Interviewer: What is the target, and where does the binder sit on it?

Designer: It is a DUF4440 domain-containing protein. The binder, a nanobody, sits where a helix meets several strands and their loops. Every structure and binding outcome here is a computed prediction, with nothing measured.

Interviewer: The target sequence is: MFGLGEGPFMNSERDRDAENEILEVERKFGEAMIRNDADAIGRFLSDDWIIIDPDGSVIDRSRFLAVIKSGALKHEEMDSEDIRVRTYANTATVTAVTHSRTQYLGKEFTTHERATDVFAKQYGQWQCVLTHLTTLMKTT

The starting nanobody is: QLQLVESGGGLVQAGGSMRLSCAASGSFLFSTDGWHRQAPGKQRELVAAIDALEIYYDDSVKGRFTISRDNTKNTVYLQMNSLKVEDTAVYYCARKRYNLDGKEYWGQGTQVTVSS

The predicted pose of the binder on its target:
């Protein structure tokens, strides 16, 4: 049975609750990123999580967390807008436009990206299994 | 497209110093940058490498060569001090992006000649 109330315009209470839950997870995940707290970040990631950066490089969980923990990569500001959540039972996607100010090996740079996080609910917890980044460029 | 362009090579007397530069385009995040060299009749060998977590030097250059980055210019340097005739080689910079295919990108090389 699809949710109570049953039109495409009448979201079930369960669907809304799942969306609110994933939005809170995404918010806390972003807060851990801004703090550069590798242990806290890791608690949001599945063991097999990867991040695909805008040039197509695939970075695994251990490498990403090690670089944060070392201090080589430091997020200084990260703002998100146009946040969109879609849920499918135990899977969810979150997309957002992000603006970041970040330091790598002592050099500051900024990014403007559309980020996608894919979540799976495993053992009662939403874990991010994939992050994909696309550079957003202004047209002249 | 990732491009690497070396500069700074040339002729130098033994005991002298020289700085090589490798200007790169593209992302430097999660990359390993390195300098390799190839002397006539020898295999190309890794001289120094740098990434976010560590720096490597071949034993033959340790204490004499220093690898560094200027992230503002997306440029990798090799400072070579106390040069020896056996340091004579074509020096190549390389960037390896961290990914499953292990793809490496190479510059064209720059000649370093150390005269006695």
């Amino acid at each position: 049975m699809f949710g109570l109330g049953e039109g495409p315009f009448m979201n079930s209470e369960r669907d809304r609750d799942a969306e609110n839950e994933i939005l809170e997870v995404e918010r806390k995940f972003g807060e851990a990123m801004i703090r550069n707290d590798a242990d806290a970040i890791g608690r949001f990631l599945s063991d097999d999580w990867i991040i695909i950066d805008p040039d197509g490089s695939v970075i695994d969980r251990s490498r990403f967390l090690a670089v944060i923990k070392s201090g080589a990569l430091k997020h200084e500001e990260m703002d998100s807008e146009d946040i969109r959540v879609r849920t499918y039972a135990n899977t969810a996607t979150v997309t957002a436009v992000t603006h970041s100010r970040t330091q790598y090996l002592g050099k500051e740079f900024t990014t403007h990206e559309r980020a996608t996080d894919v979540f799976a609910k495993q053992y009662g917890q939403w874990q991010c299994v994939l992050t994909h980044l696309t550079t957003l460029m202004k047209t002249t | 497209q990732l491009q690497l362009v070396e500069s700074g090579g040339g002729l130098v007397q033994a005991g002298g110093s020289m700085r090589l530069s490798c200007a790169a385009s593209g992302s430097f995040l999660f990359s390993t940058d390195g300098w390799h060299r190839q002397a006539p009749g020898k295999q190309r060998e890794l001289v120094a490498a740098i990434d976010a977590l560590e720096i490597y030097y071949d034993d033959s250059v340790k204490g004499r060569f220093t690898i560094s980055r200027d992230n503002t210019k997306n440029t990798v340097y090799l400072q070579m001090n106390s040069l020896k005739v056996e340091d004579t080689a074509v020096y190549y910079c390389a960037r390896k992006r961290y990914n499953l295919d292990g793809k490496e990108y190479w510059g064209q090389g720059t000649q370093v000649t150390v005269s006695s």

Numbering each chain sequentially, without an antibody scheme, what touches what?

Designer: In the binder's first loop, CDR1, residues F28, L29 and F30 gather around target Y104. In CDR2, D51, A52 and L53 face the target helix bearing R63, A66 and V67. In CDR3, R97, Y98 and N99 follow the target from D55 to D60. Framework residue N71 hydrogen-bonds to the target backbone at Y104 and L105.

Interviewer: What does the binder swap D51→N do?

Designer: Predicted affinity is lower. D51 forms a salt bridge with target R63, and asparagine has a similar shape but no charge. The variant cannot be placed on the target reliably, so the lost charge pairing is only an inferred cause. The starting design remains the incumbent, the best so far.

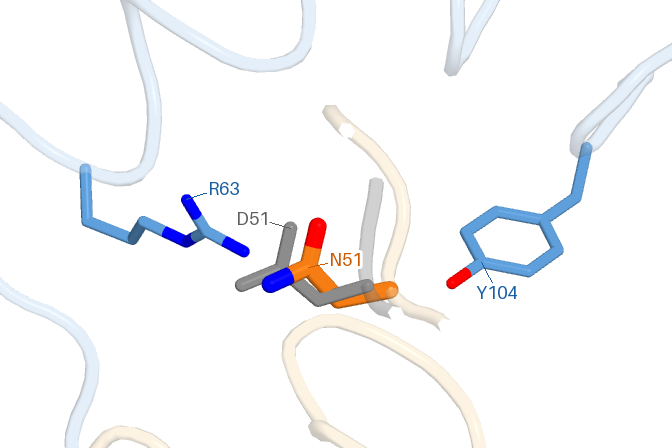
D51→N near target R63 and Y104, with the old side chain gray, the new one orange and target residues blue. Here and below, any dashes link polar atoms that lie close in one sampled model; the text counts only contacts that most of the models share.

Interviewer: And L53→Y, in the same loop?

Designer: It lowers predicted affinity. Leucine lies against target R63, A66 and V67, whereas with tyrosine no dependable binding arrangement emerges. A long, rigid ring may fit this helix face poorly. Leucine stays.

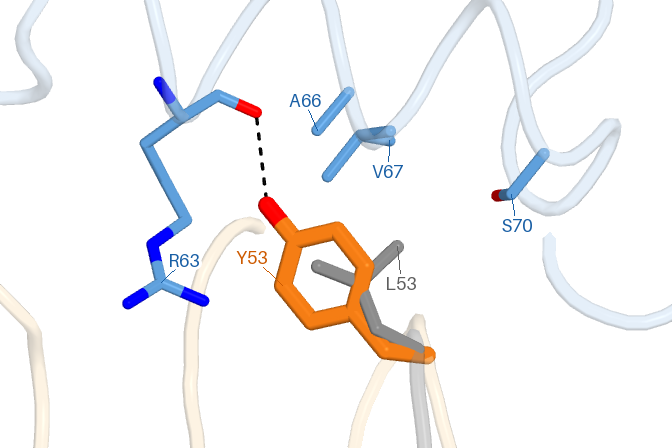
L53→Y beside target R63, A66, V67 and S70.

Interviewer: What about L29→V together with A52→I?

Designer: The pair gives lower predicted affinity and is dropped. In the incumbent, L29 touches target Y104 and F109, and A52 sits against target V67 and Y104. The variant's placement is uncertain. Valine may be too short or isoleucine too bulky, but their effects cannot be separated.

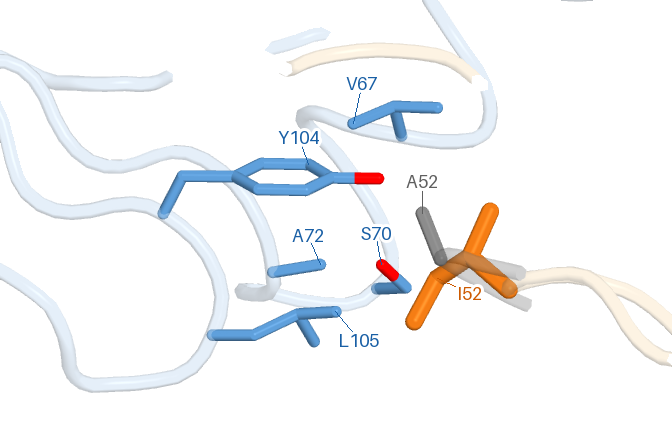
A52→I among target V67, S70, A72, Y104 and L105.

Interviewer: How does L53→I compare with the incumbent?

Designer: Predicted affinity is about the same. Isoleucine meets target R63, A66 and V67 just as leucine does. Alongside the tyrosine variant, this suggests that a medium aliphatic side chain suits the helix, wherever it branches. The incumbent keeps leucine.

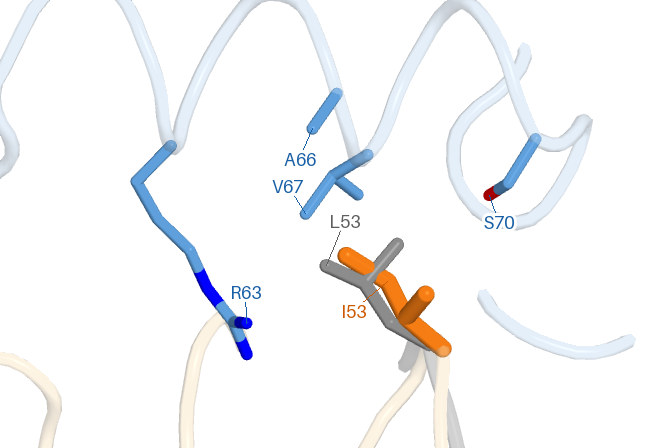
L53→I beside target R63, A66, V67 and S70.

Interviewer: What happens with F30→V in CDR1?

Designer: The variant has lower predicted affinity. The phenylalanine ring reaches a hydrophobic patch of target I59, F64 and V67, while its backbone hydrogen-bonds to target Y104. With valine, the nanobody finds no convincing position. The short side chain probably leaves that patch unfilled, and F30 is retained.

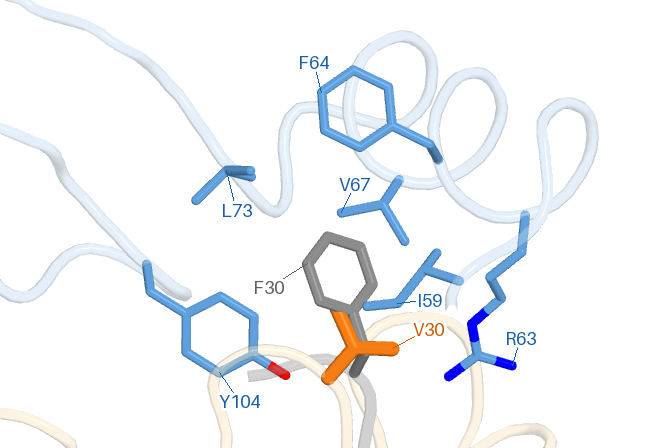
F30→V with target I59, R63, F64, V67, L73 and Y104.

Interviewer: And D51→Y?

Designer: Predicted affinity comes out lower, so aspartate stays. The complex is too uncertain to show what tyrosine touches. Like asparagine, it cannot form the salt bridge to target R63, which suggests that the charge matters in this incumbent.

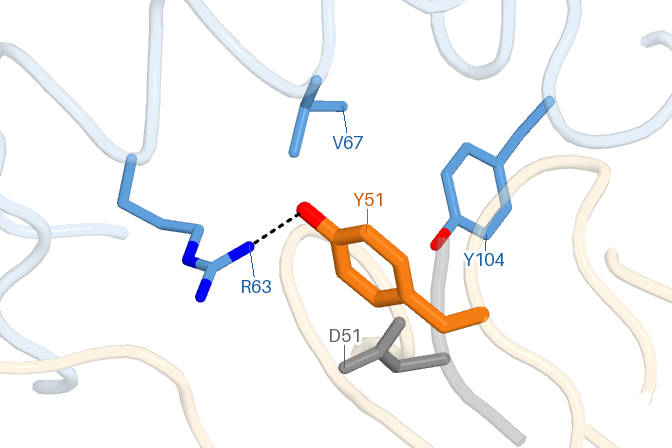
D51→Y near target R63, V67 and Y104.

Interviewer: What does T32→E do in CDR1?

Designer: It leaves predicted affinity essentially unchanged. Neither threonine nor glutamate makes lasting contact with the target, so the added charge apparently finds no partner. The swap is not carried forward.

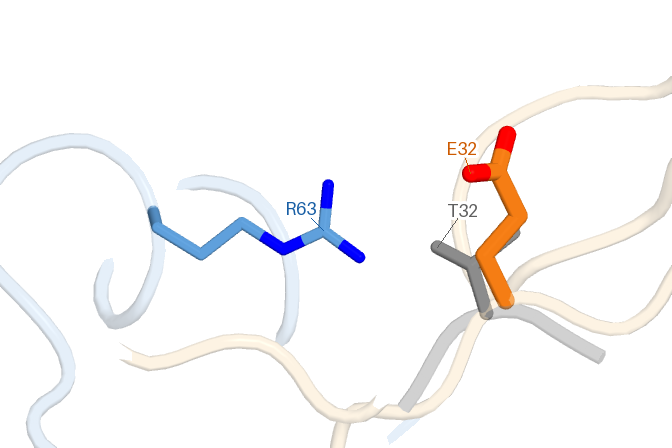
T32→E shown with target R63.

Interviewer: How about Y98→W in CDR3?

Designer: Predicted affinity is higher, and this variant becomes the incumbent. Tyrosine rests against target I59, D60 and R63 and hydrogen-bonds to D60. Tryptophan keeps I59 and R63, gives up D60 and reaches target V67. Its broader ring plausibly covers this largely hydrophobic surface better.

Neighboring contacts change too. Binder F30 and A52 both leave target V67, with F30 settling against target Y104 and A52 against target L105. Binder D51 loses its salt bridge, so that bond is evidently not indispensable in every setting.

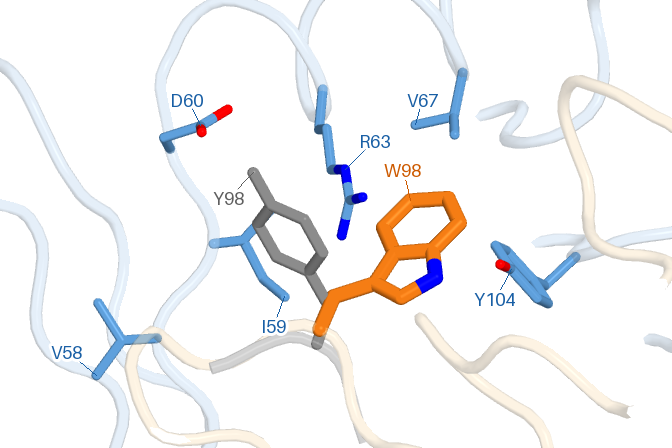
Y98→W with target V58, I59, D60, R63, V67 and Y104.

Interviewer: What comes of L29→I on that incumbent?

Designer: Higher predicted affinity, and the swap is kept. Both residues touch target Y104 and F109, so the contacts alone do not explain the gain. Isoleucine may fit those rings more snugly, or its branching near the backbone may steady the loop. The earlier valine branches that way too, but it is smaller and comes with another swap.

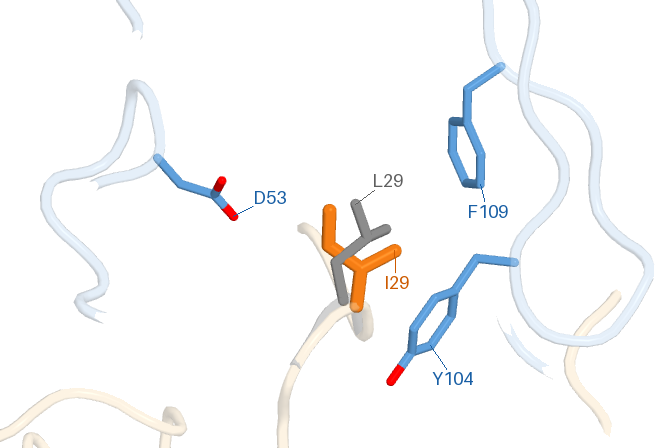
L29→I near target D53, Y104 and F109.

Interviewer: And next door, F28→P?

Designer: This lowers predicted affinity. Phenylalanine spreads across target Y104, L105 and K107. Of these, proline keeps only Y104, adding a backbone hydrogen bond to it, while binder R69 comes against target L105. Those additions seem not to repay the loss of the broad ring. F28 stays.

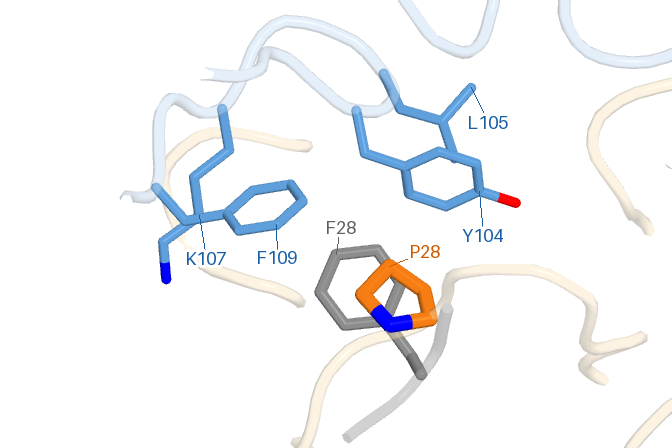
F28→P with target Y104, L105, K107 and F109.

Interviewer: What about N99→G in CDR3?

Designer: The variant has higher predicted affinity and takes over as incumbent. Asparagine leans on target S57, whereas glycine makes a backbone-to-backbone hydrogen bond with target V58. Removing the side chain may let the loop approach the strand more closely. Binder F30 also gains target L73, and W98 renews a contact with target I59 that comes and goes between variants.

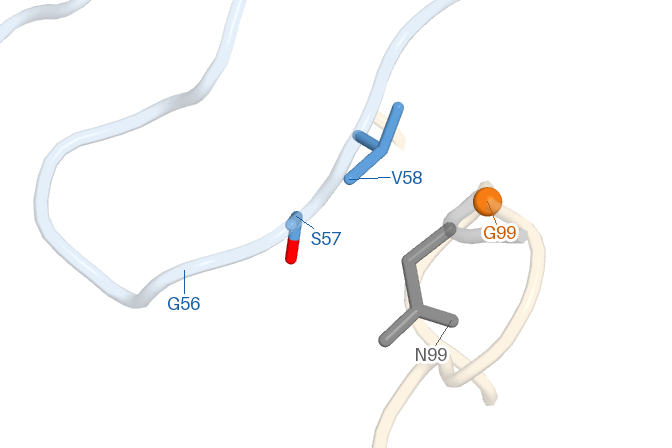
N99→G alongside target G56, S57 and V58.

Interviewer: How do S31→M in CDR1 and L100→F in CDR3 fare together?

Designer: Predicted affinity is higher, and both are carried forward. Their own contacts offer little explanation. Position 31 only grazes target Y104 before and after, and position 100 goes from brushing target V58 to having no consistent partner. Elsewhere, binder L53 picks up contact with target R63, and binder R97 with target D55. The effect may be indirect, and neither swap can be credited alone.

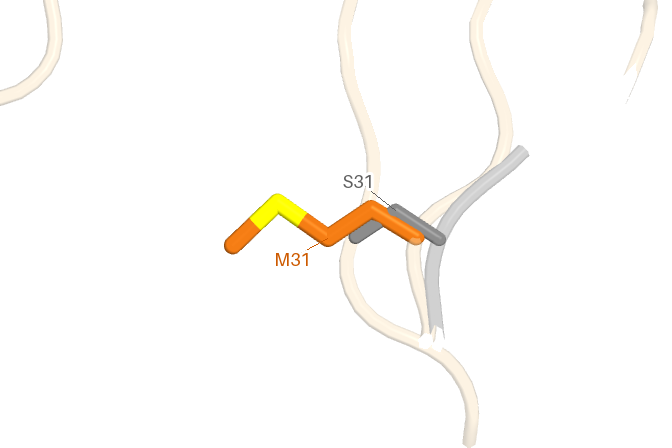
S31→M, with no target residue near enough to be drawn.

Interviewer: What does F28→P give on this incumbent?

Designer: Predicted affinity is far lower, and phenylalanine is retained. Its ring covers target Y104, L105 and K107, whereas proline now only skims Y104. Binder F30 also loses target L73. Both proline variants point to the value of the broad ring, and here proline's constrained backbone may disturb the rest of the loop as well.

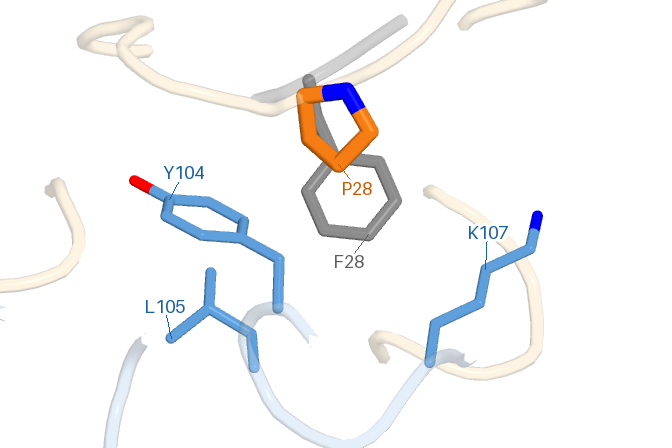
F28→P with target Y104, L105 and K107.

Interviewer: What does K103→W do in CDR3?

Designer: It gives higher predicted affinity and joins the incumbent. Neither lysine nor tryptophan stays in contact with the target, although the salt bridge between binder D51 and target R63 returns. A change in loop shape or overall charge could be responsible, but the contacts do not settle it.

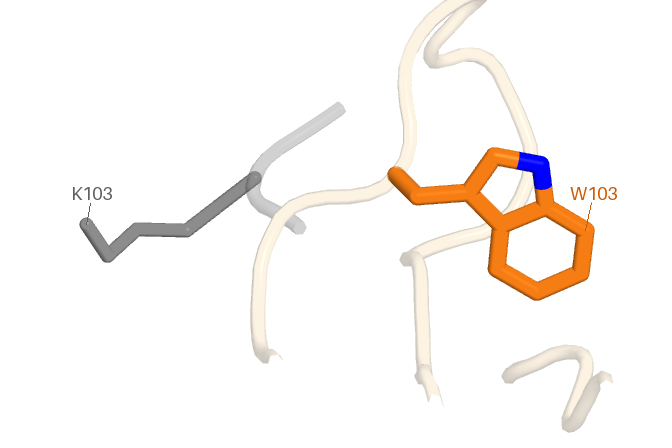
K103→W, with the old binder laid onto the new pose and no target residue close enough to be drawn.

Interviewer: And S27→T in CDR1 with G99→A in CDR3?

Designer: Together they give far lower predicted affinity, and neither is kept. Serine hydrogen-bonds to target D55, while threonine loses that bond and merely brushes target K107. Glycine by now touches target V58 only lightly, and alanine rests against it. Binder F28 also loses its contacts with target Y104, L105 and K107. Either added methyl group could shift the binder enough to dislodge that ring, so the loss cannot be assigned to one swap.

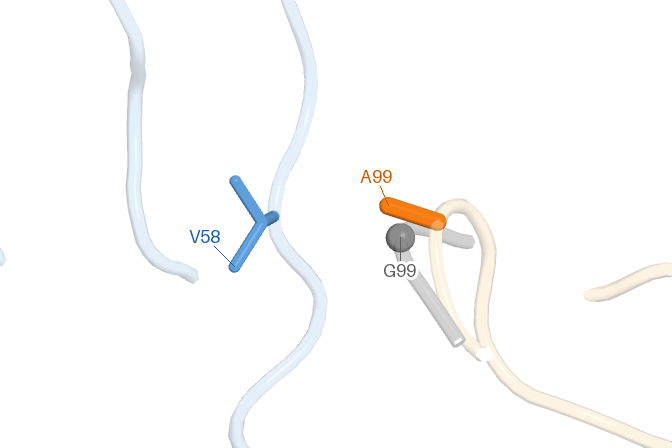
G99→A beside target V58.

Interviewer: Which design is best overall?

Designer: The incumbent carrying L29→I, S31→M, Y98→W, N99→G, L100→F and K103→W. Its predicted affinity is far higher than the starting design's, and its interface is modelled with confidence.

Its sequence is: QLQLVESGGGLVQAGGSMRLSCAASGSFIFMTDGWHRQAPGKQRELVAAIDALEIYYDDSVKGRFTISRDNTKNTVYLQMNSLKVEDTAVYYCARKRWGFDGWEYWGQGTQVTVSS

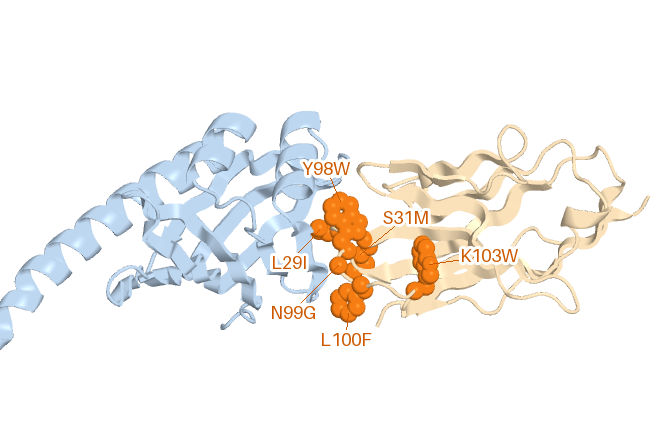
The whole final complex, with the target pale blue, the binder pale orange and the side chains that differ from the start as orange spheres.

Interviewer: What does this target want from a binder?

Designer: The predictions favor a hydrophobic CDR1 gathered around target Y104. That means a broad ring at binder 28 to reach target L105 and K107, isoleucine over leucine at 29 beside target F109, and phenylalanine at 30 toward target I59. In CDR3, they favor tryptophan at 98 across target I59, R63 and V67, followed by glycine beside the strand. Against the helix, they favor aspartate at binder 51, able to pair with target R63, and leucine or isoleucine at 53.

Hydrogen bonds from binder S27 and R97 to target D55, and from binder N71 to target L105, round out the modelled interface, though no variant isolates their worth. Binder M31 with F100, and W103, are favored for reasons that remain unclear, although M31 does touch target D55 in the final complex.

The predictions argue against proline at binder 28, valine at 30, asparagine or tyrosine at 51 and tyrosine at 53. They also disfavor valine at 29 with isoleucine at 52, and threonine at 27 with alanine at 99, each judged only as a pair.